# Fitting an antibody to a DUF1905 protein

The binder, an antibody Fv, covers an arginine-rich loop and the neighboring strands of a DUF1905 domain-containing protein from Clavibacter. All structures and binding effects here are computed estimates, untested by experiment.

Target sequence: MDDDLPLDFTAPLEVWEARREFMTSVTVPVELGGMLQELGEAGRRGFGSVPVRVRVGLTTWRTSVFPKGDGTWMLPVKRAVRDAQALEVGGPVHVHLEPLG

Starting antibody: VH: EVQLVESGGGLVQPGGSLRLSCAASGFTFSDYRMTWVRQAPGKGLEWVSVIFYNGSTYYADSVKGRFTISRHNSKNTLFLQMNSLRAEDTAVYYCARFDDTGSMDVWGQGTTVTVSS VL: DIQMTQSPSSLSASVGDRVTITCRASQSIDTYLNWYQQKPGKAPKLLIFAADLLGTGAPSRFSGSGSGTDFTLTISSLQPEDFATYYCQQNYNAESITFGQGTKLEIK

Predicted structure:
């Protein structure tokens, strides 16, 4: 199996923590979190965040994933992506994730 | 309410020492990386030091060997021990919390340190 | 250390204007860049993190862009409360955190 293969998962679109009430995110499941943790270099680069390229439907963009502390990771999903792919809070998001670092 | 309150600033002669404190409330202090940032009168922001939740510390070159950051998690308190103070250390000292995105999302209102003869 | 250079050092603008402030890093920092707003006598406030993500409580007229070495903060329609000093800050490596020198935004 090629270790460079992208991560694929499906997760619900959530409102990102109360302090970011107009921001949404998806949670990267714990099954994929171990590789992200190794890439984050114990919080040295970006305080442990990992840069990624993301595809949802026809939309591709760059962002970072951030550790949530429970082995899962947070992937921000901006309004432009929500609008372009007609994503709804609580609805499933099919994610193609490619770590860049 | 999440709150950070600095104290311990004052007037000190060159070569002297001060210990700054930052009292934290409204969040689980031990889960957060904490930092000190200073601002000289009329100047920009300068990062001073950071302490991670695992005890790792990092310092700006301008303060290495003179300043020590520490924390007492059971008392929700961050400290900055400043030794061998110089005139250029004169500034308002802010404590701040890093959130899980690596940004300083909560700041105190600062405590003033003046190093002068 | 990674040096952060802001441009311009100061600018004057009118309410309703579109304002752009730039920040340049001395080496690539990917998207590990934050923006802060500071009003006189107050502590800084987070506006943007990770180059283009809006911080909690920041108005939606603020936006960020860029990656690598060149970054931009944009205010789409300037409001009276936006007159402040703005700082970029890199967190590429926890061992060396640096701020830009600041950009003072004044009312015309």
């Amino acid at each position: 199996m090629d270790d460079d293969l992208p991560l694929d998962f499906t997760a619900p679109l959530e409102v990102w923590e109360a302090r970011r009430e107009f921001m949404t995110s998806v949670t990267v499941p714990v099954e994929l979190g171990g590789m992200l943790q190794e890439l984050g270099e114990a919080g040295r680069r970006g305080f442990g965040s990992v840069p990624v390229r993301v595809r949802v439907g026809l939309t591709t963009w760059r962002t970072s994933v951030f550790p949530k502390g429970d082995g899962t990771w947070m992937l921000p999903v901006k309004r432009a992506v929500r609008d372009a792919q007609a994503l709804e809070v609580g609805g499933p998001v099919h994610v193609h994730l490619e770590p860049l670092g | 309410e999440v709150q950070l309150v600095e104290s311990g600033g004052g007037l000190v002669q060159p070569g002297g020492s001060l210990r700054l404190s930052c009292a934290a409330s409204g969040f689980t202090f031990s889960d957060y990386r904490m930092t000190w940032v200073r601002q000289a009168p009329g100047k920009g922001l300068e990062w001073v030091s950071v302490i991670f939740y695992n005890g790792s510390t990092y310092y700006a070159d301008s303060v290495k060997g003179r300043f020590t950051i520490s924390r007492h998690n059971s008392k929700n308190t961050l400290f900055l021990q400043m030794n061998s103070l110089r005139a250029e250390d004169t500034a308002v000292y802010y404590c701040a919390r890093f959130d899980d995105t690596g940004s300083m999302d909560v700041w105190g209102q600062g405590t003033t340190v003046t190093v002068s003869s | 250390d990674i040096q952060m250079t802001q441009s311009p050092s100061s600018l004057s603008a009118s309410v309703g204007d579109r304002v752009t402030i730039t920040c340049r890093a001395s080496q690539s920092i990917d998207t590990y860049l934050n923006w802060y707003q500071q009003k006189p006598g107050k502590a800084p406030k987070l506006l943007i993190f990770a180059a283009d993500l809006l911080g909690t409580g920041a108005p939606s007229r603020f936006s960020g862009s860029g990656s690598g070495t060149d970054f931009t903060l944009t205010i789409s329609s300037l409001q009276p409360e936006d007159f402040a000093t703005y700082y970029c800050q890199q967190n590429y490596n926890a061992e060396s955190i640096t701020f830009g020198q600041g950009t003072k935004l004044e009312i015309k």

Numbering is sequential along each chain. H: and L: mark the antibody's heavy and light chains, and unprefixed residues belong to the target. Each mutant is built from and compared with the reference, the best design so far.

## H:F98I + L:Y92N

Does H:F98I + L:Y92N make the antibody less effective at binding?

Prediction: No, more effective, and it becomes the reference.

H:I98 still rests against F47. L:N92 only grazes the loop, giving up the tyrosine's packing on R45 and backbone hydrogen bond with G46, and L:E95 loses its salt bridge to R44. However, H:V50 now meets F47, H:Y58 meets R44 and L:D30 meets P51. Smaller side chains may let the antibody settle differently.

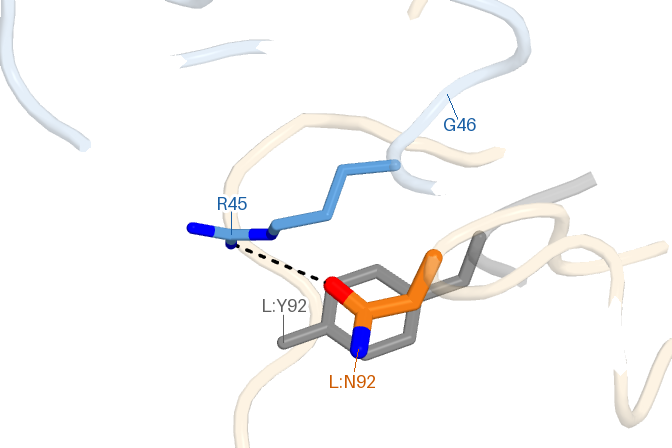
L:Y92N near R45 and G46, with the old side chain gray, the new one orange and target residues blue. Dashes in these pictures mark polar contacts in a single prediction; the description keeps to bonds found in a majority of the models.

## H:R33K + L:Y32K

Is H:R33K + L:Y32K a stronger binder than the reference, or a weaker one?

Prediction: Much weaker.

In the reference, H:R33 lies against F47 and hydrogen-bonds to its backbone. L:Y32 covers R45, G46 and P51 and bonds to the S49 backbone. The mutant cannot be placed reliably, so its contacts are unknown.

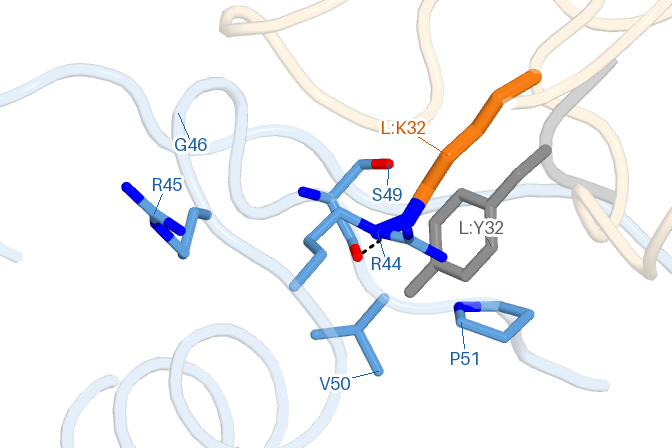
L:Y32K near R45, G46, S49 and P51.

## H:I98F + L:Y32K

Does H:I98F + L:Y32K improve or worsen binding?

Prediction: It worsens it greatly.

Again the binding position is uncertain. H:F98 merely restores the starting residue beside F47, so suspicion falls on the shared L:Y32K. A slender lysine may cover the loop poorly compared with a flat ring.

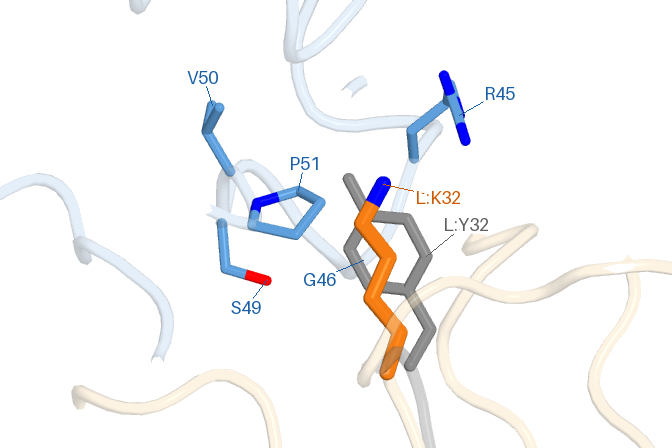
L:Y32K near R45, G46, S49 and P51, overlaid on the reference pose.

## L:D30G + L:L54I

Is the antibody less effective with L:D30G + L:L54I?

Prediction: Yes, less effective.

Glycine gives up L:D30's salt bridge with R45 and its packing on P51, although L:E95 regains its bridge to R44. L:54 only brushes the target near R20 with either side chain, making the emptied L:30 position the likelier cause.

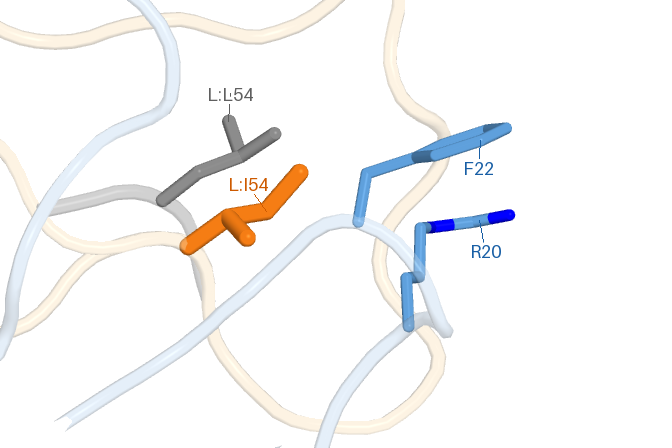
L:L54I near R20 and F22.

## H:R33K + L:Y32R

Which describes H:R33K + L:Y32R, stronger or weaker than the reference?

Prediction: Stronger, and both replacements carry forward.

H:K33 keeps the arginine's contacts with F47. L:R32 covers R45, G46 and P51 despite R45's like charge, and hydrogen-bonds to the G101 backbone. L:N92 gains a backbone bond to R45, while L:D30 loses its bridge there.

This mutant differs from H:R33K + L:Y32K only at L:32, so arginine clearly outperforms lysine in the models. Its flat, hydrogen-bonding tip may stand in for the tyrosine ring.

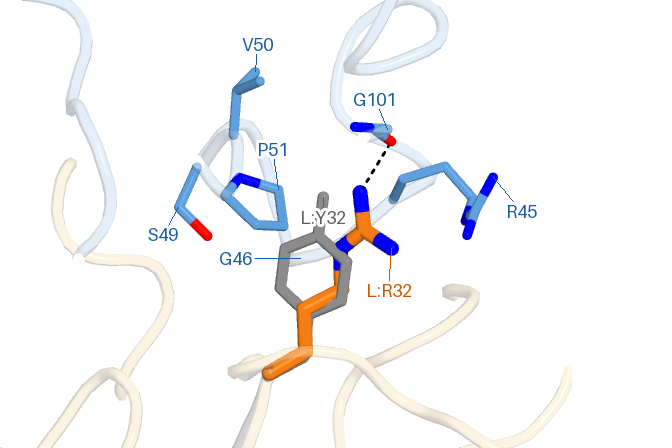
L:Y32R near R45, G46, P51 and G101.

## L:R32K + L:N91H

Is binding improved or worsened by L:R32K + L:N91H?

Prediction: Greatly worsened.

No dependable arrangement emerges. Lysine again replaces a broader group at L:32. L:N91 sits against G46 and F47, bonded backbone to backbone with G46, and histidine might crowd it, but the two effects cannot be separated.

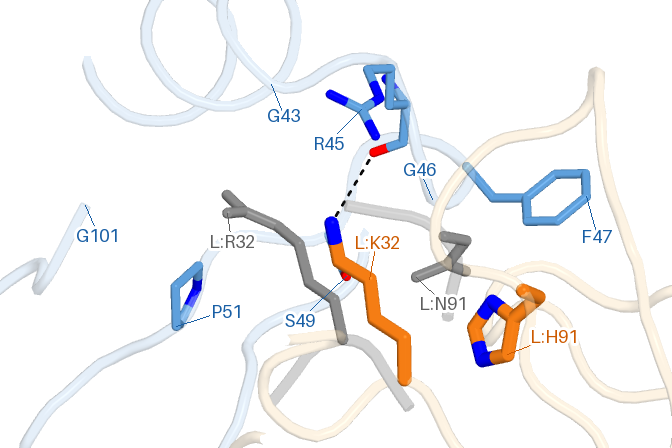
L:R32K + L:N91H near G46, F47, P51 and G101.

## L:T56Q + L:N92F

Does L:T56Q + L:N92F leave the binder less effective?

Prediction: Yes, far less effective.

In the reference, L:T56 touches R19 and L:N92 hydrogen-bonds to R45. Phenylalanine has no polar side-chain group to offer. Yet the starting design accommodates tyrosine here, and the mutant's placement is unreliable, so the cause remains open.

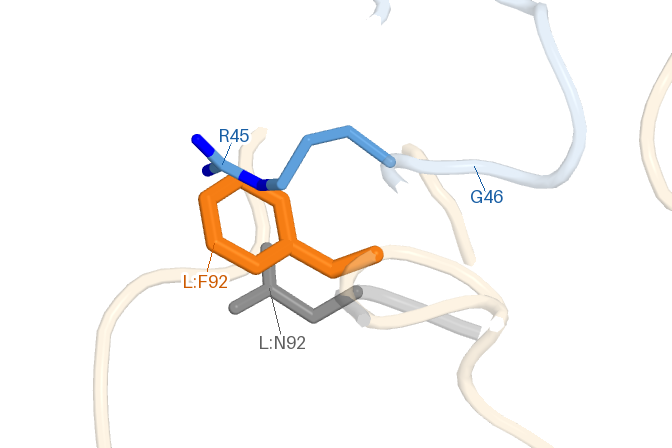
L:N92F near R45 and G46, overlaid on the reference pose.

## H:D100N + L:D30F

Is H:D100N + L:D30F the stronger binder or the weaker?

Prediction: The stronger, so it becomes the reference.

H:D100 only skims F66 and P67, whereas H:N100 hydrogen-bonds to the P67 backbone, as an amide donor can. L:F30 trades a salt bridge with R62 for packing on L100 and G101 as well as P51, a nonpolar patch that plausibly suits a ring. L:R32 adds a bond to the S49 backbone, while L:N92 loses its backbone bond to R45. Either replacement could drive the gain.

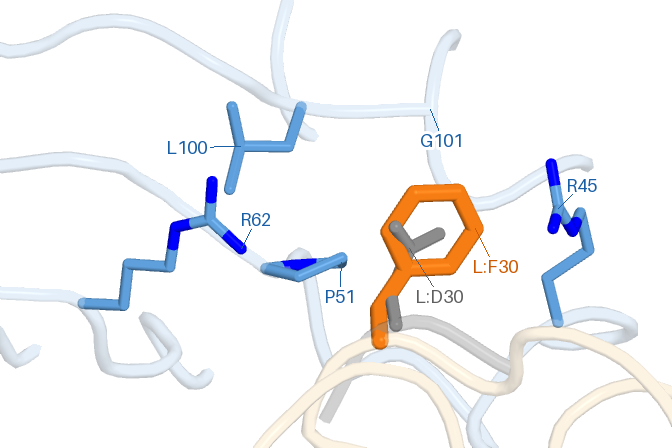
L:D30F near P51, R62, L100 and G101.

## H:F52Y + L:T31Q

Does H:F52Y + L:T31Q help or hurt binding?

Prediction: Neither; it looks neutral, and the reference stays.

H:Y52 keeps the ring against G43 and F47 and adds a hydrogen bond to the G43 backbone. L:Q31 exchanges threonine's bond to S64 for packing on R62 and T63 and a bond to the T63 backbone. New hydrogen bonds may only repay the cost of displacing water.

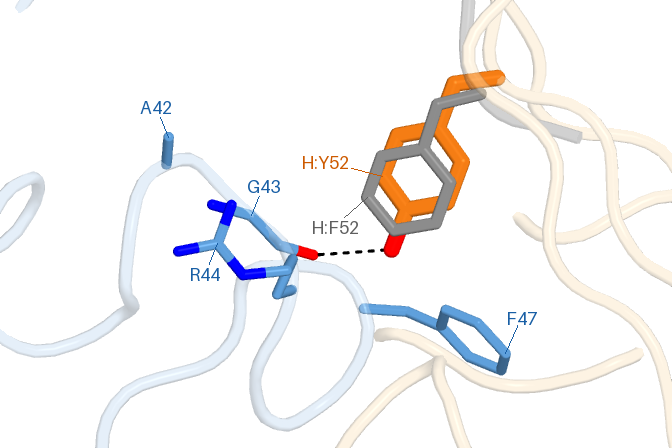
H:F52Y near G43, R44 and F47.

## L:F49Y + L:D52S

Does L:F49Y + L:D52S make binding less effective?

Prediction: Yes, much less.

The mutant's position on the target is doubtful. Serine cannot reproduce L:D52's salt bridge with K78, and a hydroxyl may be unwelcome where the framework residue L:F49 meets the aromatic W16 and F66.

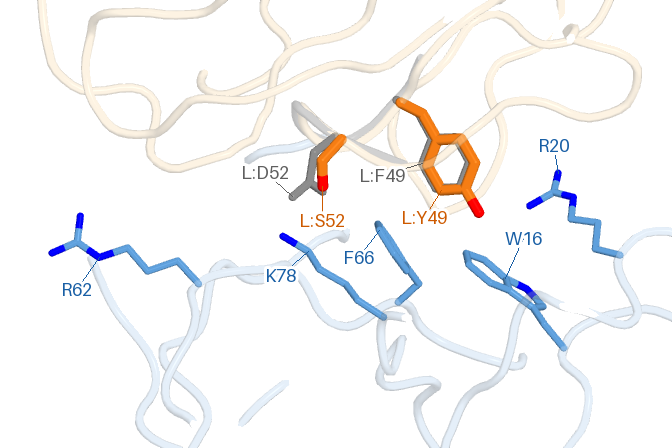
L:F49Y + L:D52S near W16, F66 and K78, overlaid on the reference pose.

## L:D52N + L:L54R

Is L:D52N + L:L54R stronger or weaker than the reference?

Prediction: Far weaker.

This mutant also lacks a trustworthy placement. Asparagine keeps aspartate's shape but removes the charge facing K78. L:L54 has a backbone hydrogen bond to R20, which an arginine might repel. Both mutants that neutralize L:D52 fare badly, suggesting its charge matters, though neither changes it alone.

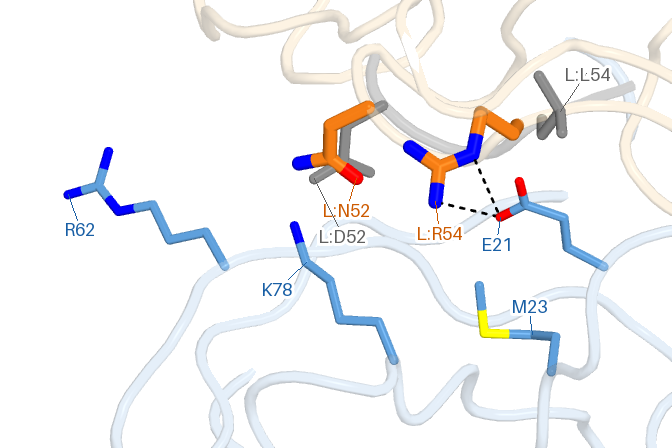
L:D52N + L:L54R near E21, M23, R62 and K78.

## H:Y53E + L:T31Q

Does binding improve or worsen with H:Y53E + L:T31Q?

Prediction: It improves, and this becomes the reference.

L:Q31 again leaves S64 to lie along R62 and T63, bonding to the T63 backbone. H:53 makes no lasting contact before or after, and H:K33 loses its bond to F47. Since L:T31Q is neutral alongside H:F52Y, the contacts do not explain the gain. Glutamate might attract the arginine-rich loop from a distance.

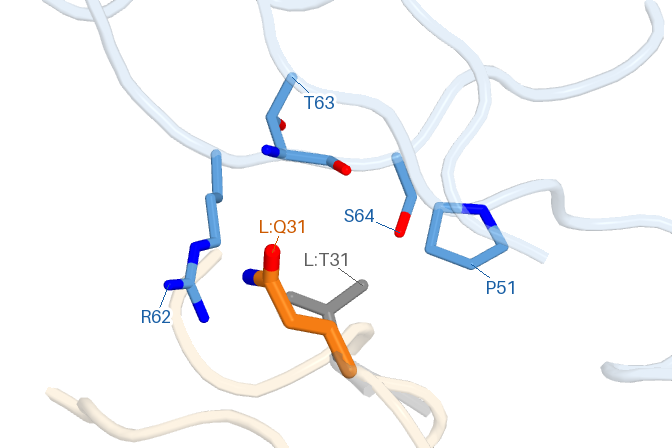
L:T31Q near R62, T63 and S64.

## H:Y58W + L:N93E

Is the binder less effective with H:Y58W + L:N93E?

Prediction: No, about equally effective, and the reference stays.

L:E93 turns a glancing contact with R44 into a salt bridge, but H:W58 gives up most of the tyrosine's packing on that arginine. Elsewhere L:N92 gains a backbone bond with G46, while L:R32 loses hold of R45 and G101. The gains and losses appear to cancel.

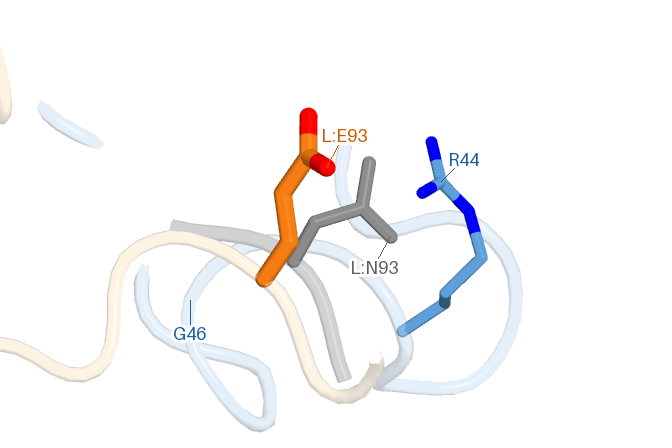
L:N93E near R44 and G46.

## H:V50L + H:G102L

Which fits H:V50L + H:G102L, a stronger binder or a weaker one?

Prediction: A much weaker one.

H:L50 still touches F47, and H:L102 presses on F47, S49 and F66 where glycine hardly reaches the target. Meanwhile H:N100 loses its bond to P67, L:R32 its bond to G101, and H:F52 its contact with R44. The added bulk may wedge the surfaces out of alignment.

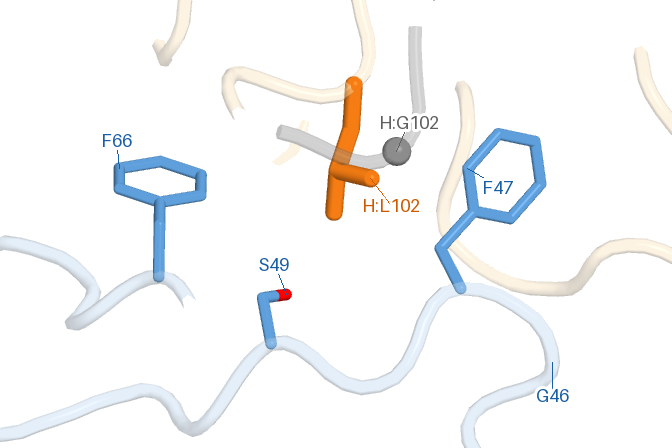
H:G102L near F47, S49 and F66.

## H:G102P + L:N91S

Does H:G102P + L:N91S improve binding or worsen it?

Prediction: It worsens it sharply.

H:P102 packs against G46 and F47. L:S91 keeps F47 but loses both its packing and its backbone bond with G46, which bonds to L:N92 instead. H:V50, H:F52 and L:F30 slip off F47, R44 and G101, respectively. Glycine's small size or flexibility may matter here, though both mutants that remove it carry another replacement.

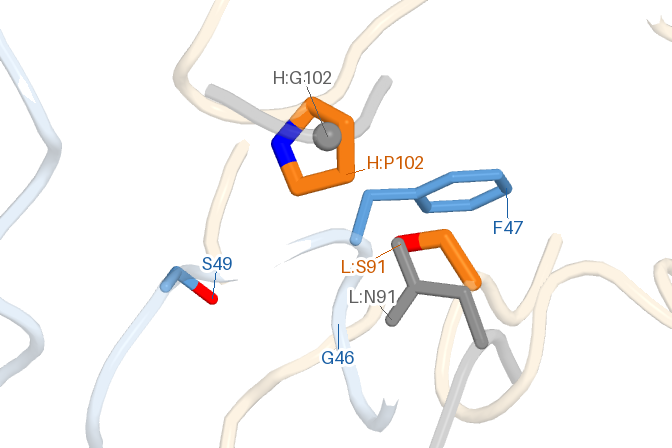
L:N91S + H:G102P near G46, F47 and S49.

## The resulting antibody

The best design carries H:R33K + H:Y53E + H:F98I + H:D100N + L:D30F + L:T31Q + L:Y32R + L:Y92N. It is predicted to bind far better than the start, with a confidently modeled interface.

Final sequence: VH: EVQLVESGGGLVQPGGSLRLSCAASGFTFSDYKMTWVRQAPGKGLEWVSVIFENGSTYYADSVKGRFTISRHNSKNTLFLQMNSLRAEDTAVYYCARIDNTGSMDVWGQGTTVTVSS VL: DIQMTQSPSSLSASVGDRVTITCRASQSIFQRLNWYQQKPGKAPKLLIFAADLLGTGAPSRFSGSGSGTDFTLTISSLQPEDFATYYCQQNNNAESITFGQGTKLEIK

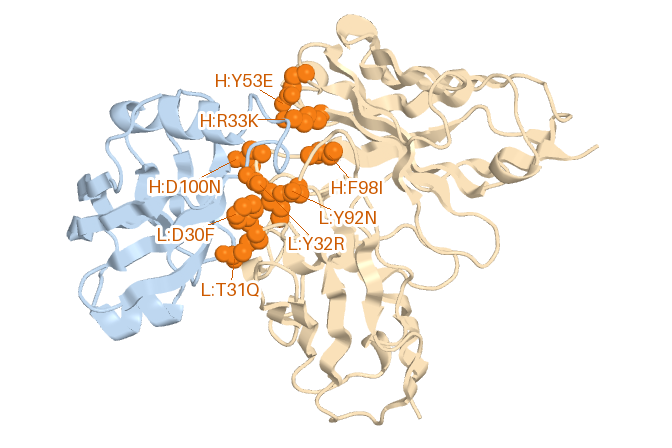
The final complex, with the target pale blue, the binder pale orange and side chains changed from the start as orange spheres.

## What the target wants

The predictions favor a close-fitting pocket around F47, lined by nonpolar H:V50, H:F52 and H:I98 together with H:K33 and L:I97, with glycine retained at H:102. L:N91 and L:A94 hold the loop backbone at G46 and R44. Across R45, G46 and P51, the models favor a flat group with a hydrogen-bond donor at L:32, either arginine or tyrosine.

Around this center, the favored design puts an aromatic L:F30 on P51 and L100, amides at L:31 and H:100 against the T63 and P67 backbones, L:F49 against W16 and F66, and an acidic L:D52 opposite K78.

The predictions argue most clearly against lysine at L:32. More tentatively, because replacements come in pairs, they disfavor neutralizing L:D52, replacing L:N91 or H:G102, and placing glycine at L:30 or phenylalanine at L:92. Extra contacts alone do not ensure better predicted binding, especially when they come at the expense of existing ones.